Target, human ribonuclease P protein subunit p20: MAENREPRGAVEAELDPVEYTLRKRLPSRLPRRPNDIYVNMKTDFKAQLARCQKLLDGGARGQNACSEIYIHGLGLAINRAINIALQLQAGSFGSLQVAANTSTVELVDELEPETDTREPLTRIRNNSAIHIRVFRVTPK

Starting minibinder: SKKLTAEEFIETLKKIAEIMNKVKELGEYPEEYVKELVELYMKLKDYTELAEELMEKYNREAAKEKDYDKRVKKSEKLVEEIGEKFKQQ

Folding the sequences together gives this model.
Amino acid sequence: MAENREPRGAVEAELDPVEYTLRKRLPSRLPRRPNDIYVNMKTDFKAQLARCQKLLDGGARGQNACSEIYIHGLGLAINRAINIALQLQAGSFGSLQVAANTSTVELVDELEPETDTREPLTRIRNNSAIHIRVFRVTPK
Amino acid sequence: SKKLTAEEFIETLKKIAEIMNKVKELGEYPEEYVKELVELYMKLKDYTELAEELMEKYNREAAKEKDYDKRVKKSEKLVEEIGEKFKQQ
């Protein structure tokens, strides 16, 4: 279920940094299941990879192992999410498969003019997110 | 099995960097670029550590550069550096 949209400008400060100040915007609400992993570029890559592997492996005898996890990435984290999923698959000796899906996330920016003579702008950015299902398959 | 040549590896990394530069410039991540990235990373399935090194260095050194031409130059240097690591095995 998507939160109500608040139309804003389409471009973040990096495309036109001179005349406007970008205000921070809170992200849309995201699922918070234990098998959802939200990849970011601040946390160590190997730590994020290990978290994913731990969820798939479970405890000592596979107790509480997730049969599937969902790896989510936005922006540069999309590249990292893909790489994590592929490393998990590569280390699984054929026991894991990946299925990637995309969605569009509207990011709403409030742009405050640097001069009093201009009106504030609202920018809407349509940014794709990746959602990678990594799931266990049983040979049959 | 199918081993990448150094030229193929470098070209694949170059295409990944080009997508990252375009996405950064657009402020959007079009779905067709995400699909293309998946295909490009699949070509690098045996070289995922080097592919992640590109992303780590890009995020640290190139992504923060606001000038498009400077960002492209930085990303090209990163691809060259990682390409040299590939050649050294």

All structures and binding outcomes here are computed predictions, untested by experiment.

## Mutant 1

Q: With Lys24Ala, Glu25Asp and Glu28Tyr in the binder, is binding tightened or loosened?

A: Loosened, by the look of the prediction, so the starting sequence remains the working design. Positions 24 and 25, in helix 1, have no lasting target contact, and loop residue 28 only grazes the target before and after. However, binder Tyr29 loses its hydrogen bonds to target Asn79, Asn127 and Ser128, which may explain the decline.

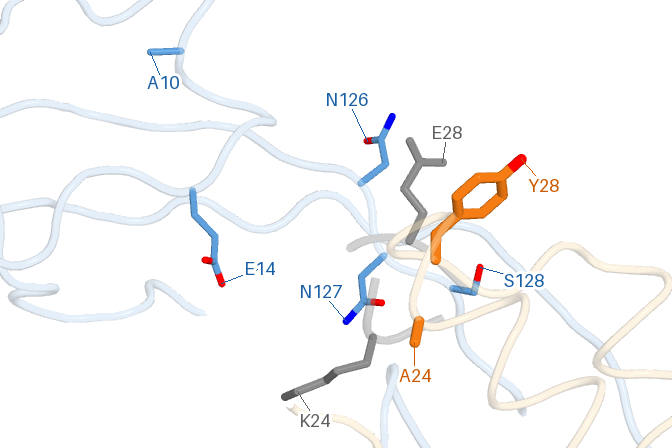
Glu28Tyr and Lys24Ala near target Glu14 and Asn126 to Ser128, with old side chains gray, new ones orange and target residues blue. Throughout, dashed lines are the polar contacts of just the one model drawn; the description keeps to bonds found in a majority of the models.

## Mutant 2

Q: Does the Val23Ile and Lys43Arg mutant outperform the working design?

A: No, it is predicted to underperform and is set aside. Neither position, in helices 1 and 2 respectively, holds a target contact. Although both substitutions are conservative, the binder shifts and its Tyr29 loses the same hydrogen bonds, suggesting an indirect effect.

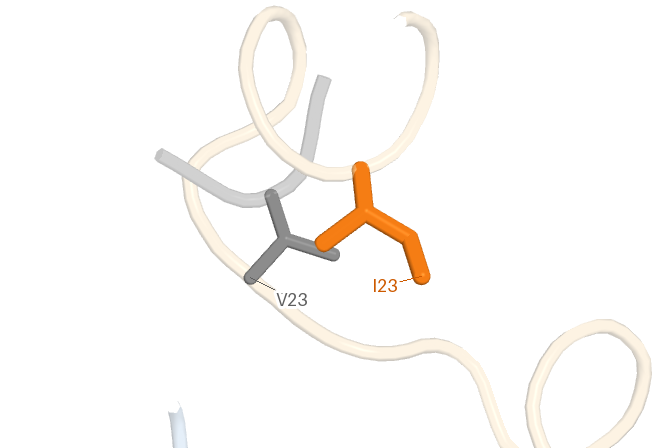
Val23Ile, with no target residue close enough to draw.

## Mutant 3

Q: Would Lys22Glu, Val23Ile and Glu76Asn make this binder worse or better?

A: Worse, in the model, so none is kept. These sites in helices 1 and 4 make no steady contact with either old or new side chains. Again the binder moves and its Tyr29 hydrogen bonds disappear. A new salt bridge from binder Glu28 to target Arg8 apparently cannot compensate.

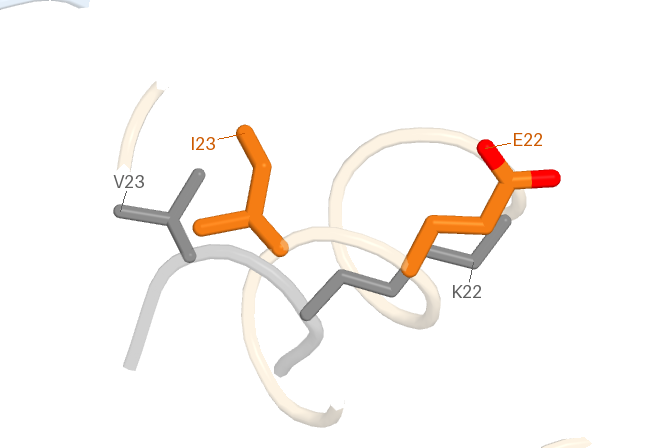
Val23Ile and Lys22Glu, with no target residue within drawing range.

## Mutant 4

Q: Does Glu28Tyr alone bring about stronger binding?

A: No, predicted binding roughly matches the working design, which stays. The loop glutamate brushes target Asn126 and Asn127, while tyrosine brushes Asn126 and Ser128. Trading a charge for an aromatic ring probably matters little when neither engages closely.

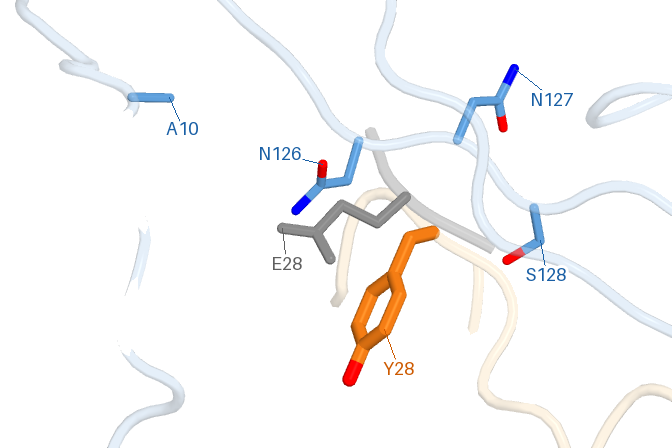
Glu28Tyr beside target Ala10, Asn126, Asn127 and Ser128.

## Mutant 5

Q: Is Lys24Arg a gain-of-affinity substitution?

A: No, it reduces predicted affinity and is dropped. Both side chains are positive, and neither settles against the target. Elsewhere, binder Tyr29 loses its hydrogen bond to target Asn79, binder Tyr41 leaves target Asn83, and binder Glu56 loses its salt bridge to target Arg80. Contacts at position 24 do not explain these losses.

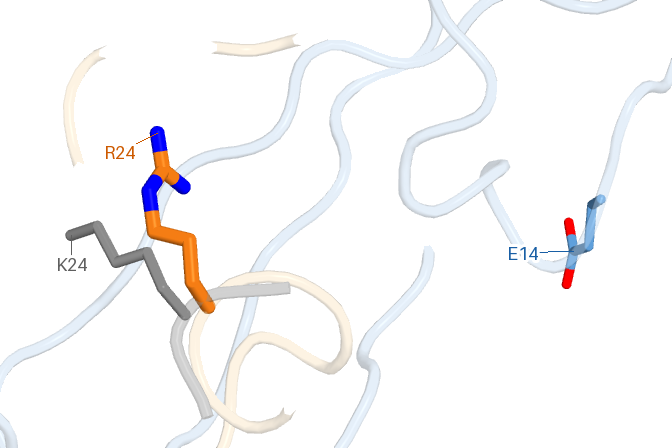
Lys24Arg with target Glu14.

## Mutant 6

Q: In your opinion, do Val23Ile, Glu28Tyr and Glu31Pro push affinity up or down?

A: Down, as modelled, so the working design stands. Binder Glu31, in helix 2, rests against target Thr102 and hydrogen-bonds to it; proline lacks a polar side chain and only skims it. Residue 23 stays out of contact and residue 28 remains marginal. The binder also shifts, losing Tyr29's backbone bonds to target Asn127 and Ser128. Proline is a plausible cause, but is not tested alone.

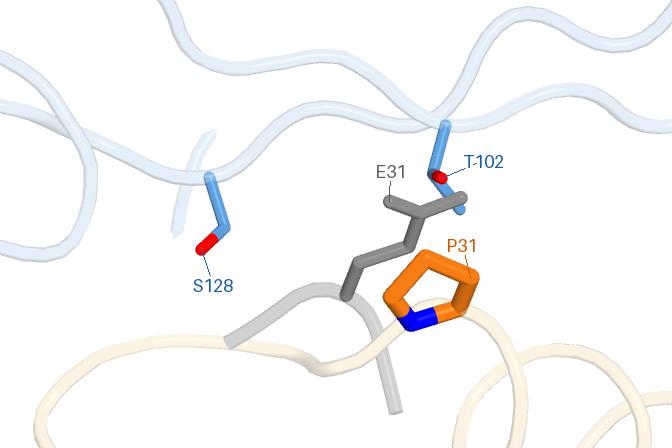
Glu31Pro beside target Thr102 and Ser128.

## Mutant 7

Q: With Leu26Phe and Tyr58Ala, is binding tightened or loosened?

A: Greatly loosened, the prediction suggests, and both are discarded. Neither site, in helices 1 and 3, contacts the target steadily. Enlarging one side chain and truncating the other may disturb the binder's own packing. It sits differently, and its Tyr29 loses contact with target Gly75 and hydrogen bonds to Asn79 and Asn127.

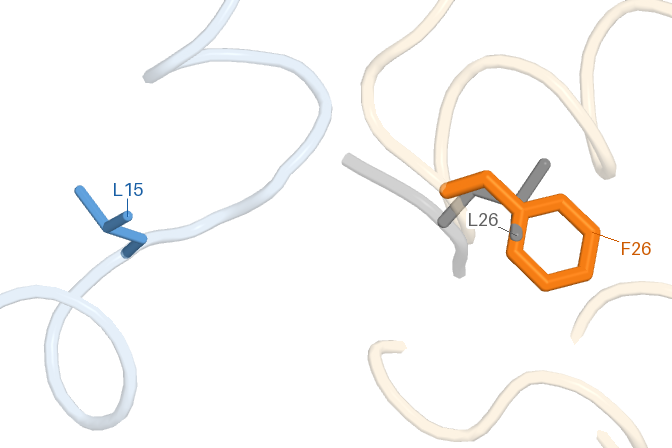
Leu26Phe with target Leu15.

## Mutant 8

Q: Is it correct to say that the Glu28Tyr, Glu49Lys and Glu61Ile mutant outperforms the working design?

A: Yes, it is predicted to bind better and becomes the working design. Binder Tyr28 now lies against target Asn127. In helix 3, residue 49 gives up a glancing contact with target Gln87, and residue 61 has no steady contact either way.

The binder repositions, bringing its Val38 against target Ala100 and its Thr48 against target Leu86. This nonpolar packing may offset lost hydrogen bonds, including binder Tyr29's to target Asn79. Since Glu28Tyr alone is neutral, the credit stays with the combination.

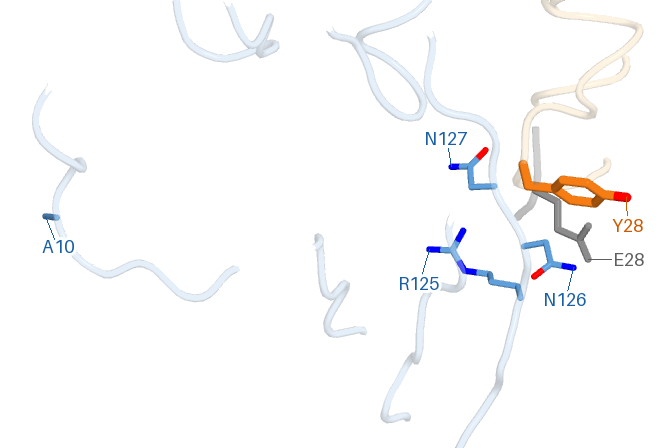
Glu28Tyr beside target Ala10, Arg125, Asn126 and Asn127.

## Mutant 9

Q: Hypothetically, would Lys24Ala and Met55Asn make binding worse or better?

A: Slightly better by prediction, and both join the working design. Residue 24 remains out of contact. In helix 3, Met55 presses against target Phe45, Asn79, Arg80 and Asn83, whereas the shorter asparagine lightly touches the last three. An amide may suit this polar patch, and binder Tyr29 regains its bond to target Asn79, but neither substitution is isolated.

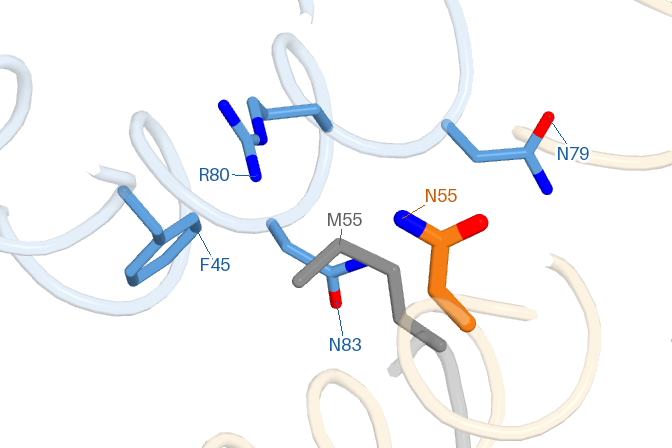
Met55Asn among target Phe45, Asn79, Arg80 and Asn83.

## Mutant 10

Q: Do Tyr41Met, Thr48Gln and Asn55Leu bring about stronger binding?

A: No, predicted binding weakens sharply, and none is kept. In the working design, Tyr41 of helix 2 hydrogen-bonds to target Asn79 and covers Ile82 and Asn83, while Thr48 of helix 3 meets target Leu86 and Gln87. Methionine removes the ring and hydroxyl, glutamine adds length, and leucine replaces an amide beside polar target residues. The mutant cannot be placed reliably, so no new contacts identify the cause.

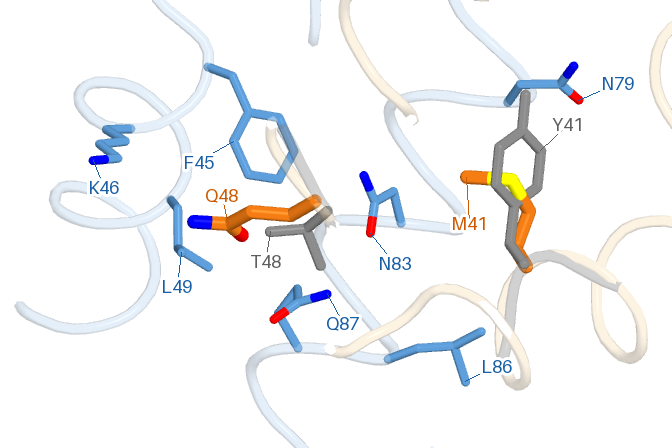
Thr48Gln and Tyr41Met near target Asn79, Asn83, Leu86 and Gln87, with the old binder laid onto the new pose.

## Mutant 11

Q: Is Tyr29Val a gain-of-affinity substitution?

A: No, computed affinity is about unchanged, and tyrosine stays. Valine cannot hydrogen-bond to target Asn79 through its side chain, but still nestles against Gly75 and Ile78 and keeps backbone bonds to Asn127 and Ser128. Binder Met20 also picks up contact with target Asn79. The loop's placement may matter more than its aromatic ring.

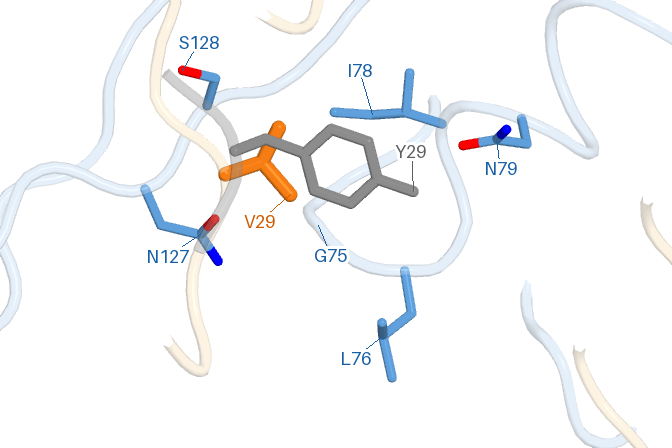
Tyr29Val among target Gly75, Ile78, Asn79, Asn127 and Ser128.

## Mutant 12

Q: Would you expect Ala24Gly and Lys35Gln to push affinity up or down?

A: Neither direction, it seems from the model, so the working design is unchanged. Residue 24 still has no steady contact. In helix 2, Gln35 hydrogen-bonds to target Thr102, which lysine only grazes. The new bond may merely replace one with water.

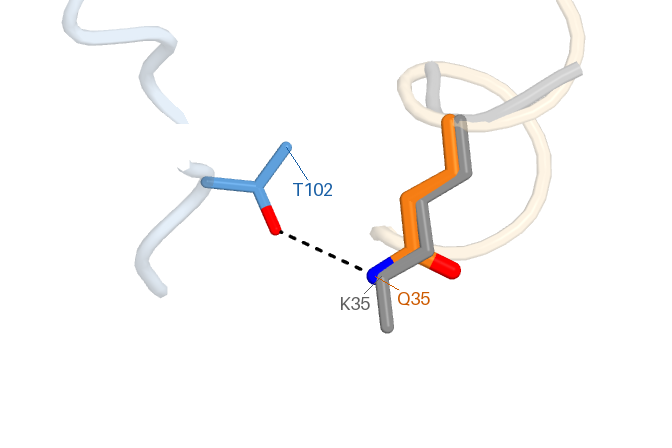
Lys35Gln beside target Thr102.

## Mutant 13

Q: With Tyr29Leu, is binding tightened or loosened?

A: Loosened a great deal in the prediction, so tyrosine stays. Leucine keeps contact with target Ile78 and a backbone bond to Ser128, and reaches Thr102, but loses Gly75, Leu76, Asn79 and Asn127. The binder shifts, and its Glu31 lets go of target Thr102. Since valine is tolerated, the missing hydroxyl is an insufficient explanation; leucine's different branching may fit poorly.

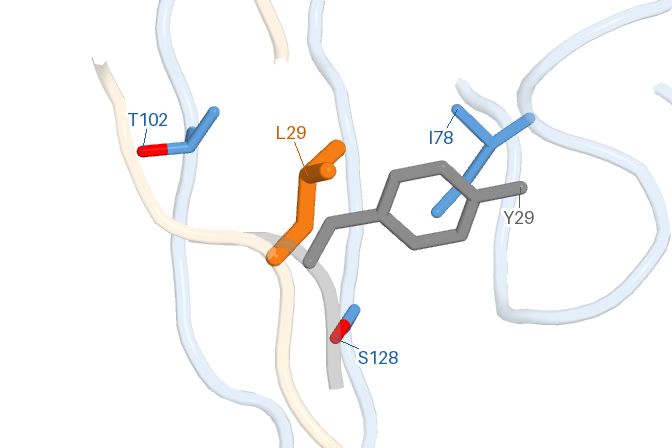
Tyr29Leu near target Ile78, Thr102 and Ser128, with the old binder laid onto the new pose.

## Mutant 14

Q: Is it fair to say that the Tyr41Ile, Lys49Ser and Glu52Asn mutant outperforms the working design?

A: No, it is expected to underperform and is dropped. Binder Ile41 keeps nonpolar contact with target Ile82 but loses tyrosine's bond to Asn79 and contact with Asn83. In helix 3, residue 49 brushes target Gln87 and residue 52 meets target Phe45 and Asn83, both before and after. Position 41 seems the likeliest cause, though the removed charges could contribute.

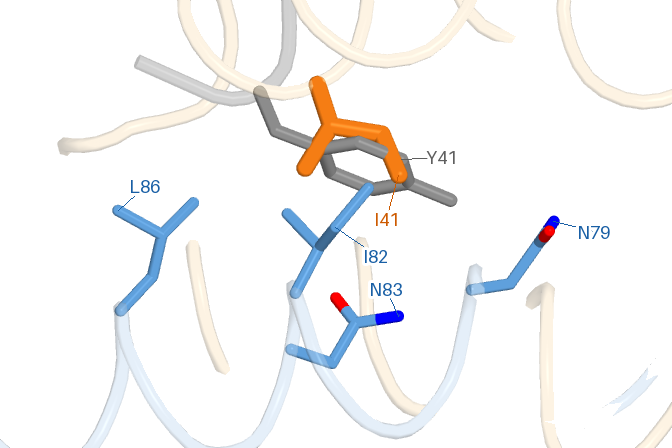
Tyr41Ile beside target Asn79, Ile82, Asn83 and Leu86.

## Mutant 15

Q: Would Tyr47Asn make this binder worse or better?

A: Slightly better, as computed, and it enters the working design. Neither the aromatic ring nor the smaller amide at this loop position holds a target contact, so the contacts leave the gain unexplained.

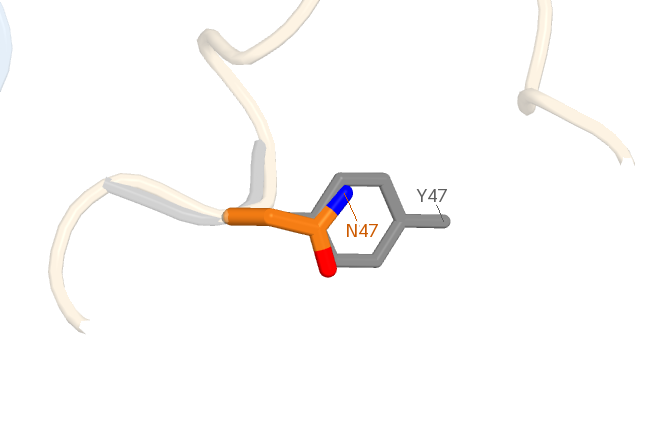
Tyr47Asn, with no target residue near enough to show.

## What the predictions favor

Best design overall: SKKLTAEEFIETLKKIAEIMNKVAELGYYPEEYVKELVELYMKLKDNTKLAEELNEKYNRIAAKEKDYDKRVKKSEKLVEEIGEKFKQQ

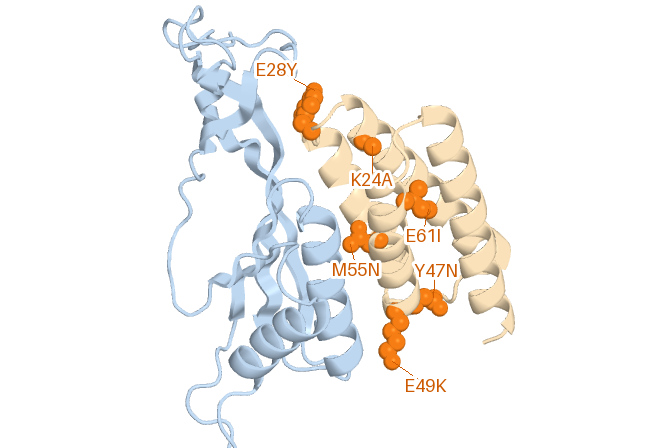
The final complex, with the target pale blue, the binder pale orange and side chains that differ from the start as orange spheres.

This design carries Lys24Ala, Glu28Tyr, Tyr47Asn, Glu49Lys, Met55Asn and Glu61Ile. It is predicted to bind far better than the start, with a confidently modelled interface.

The predictions favor nonpolar side chains at binder positions 34, 38 and 42, covering target Ile78, Ile82, Leu86 and the neighboring strands. They favor a loop whose residue 29, tyrosine or valine, fits against target Gly75 and Ile78 while its backbone bonds to Asn127 and Ser128.

Polar groups complete the modelled interface: binder Glu31 bonds to target Thr102 and Thr104, binder Tyr41 to target Asn79, binder Glu52 to target Asn83, and binder Glu56 pairs with target Arg80. The small polar binder residues Thr48 and Asn55 rest against the target helix.

The predictions argue against leucine at binder position 29 and arginine at 24. Evidence from combined substitutions also cautions against proline at 31, replacing Tyr41, and changes such as Val23Ile or Leu26Phe with Tyr58Ala, which may unseat the loop without contacting the target themselves.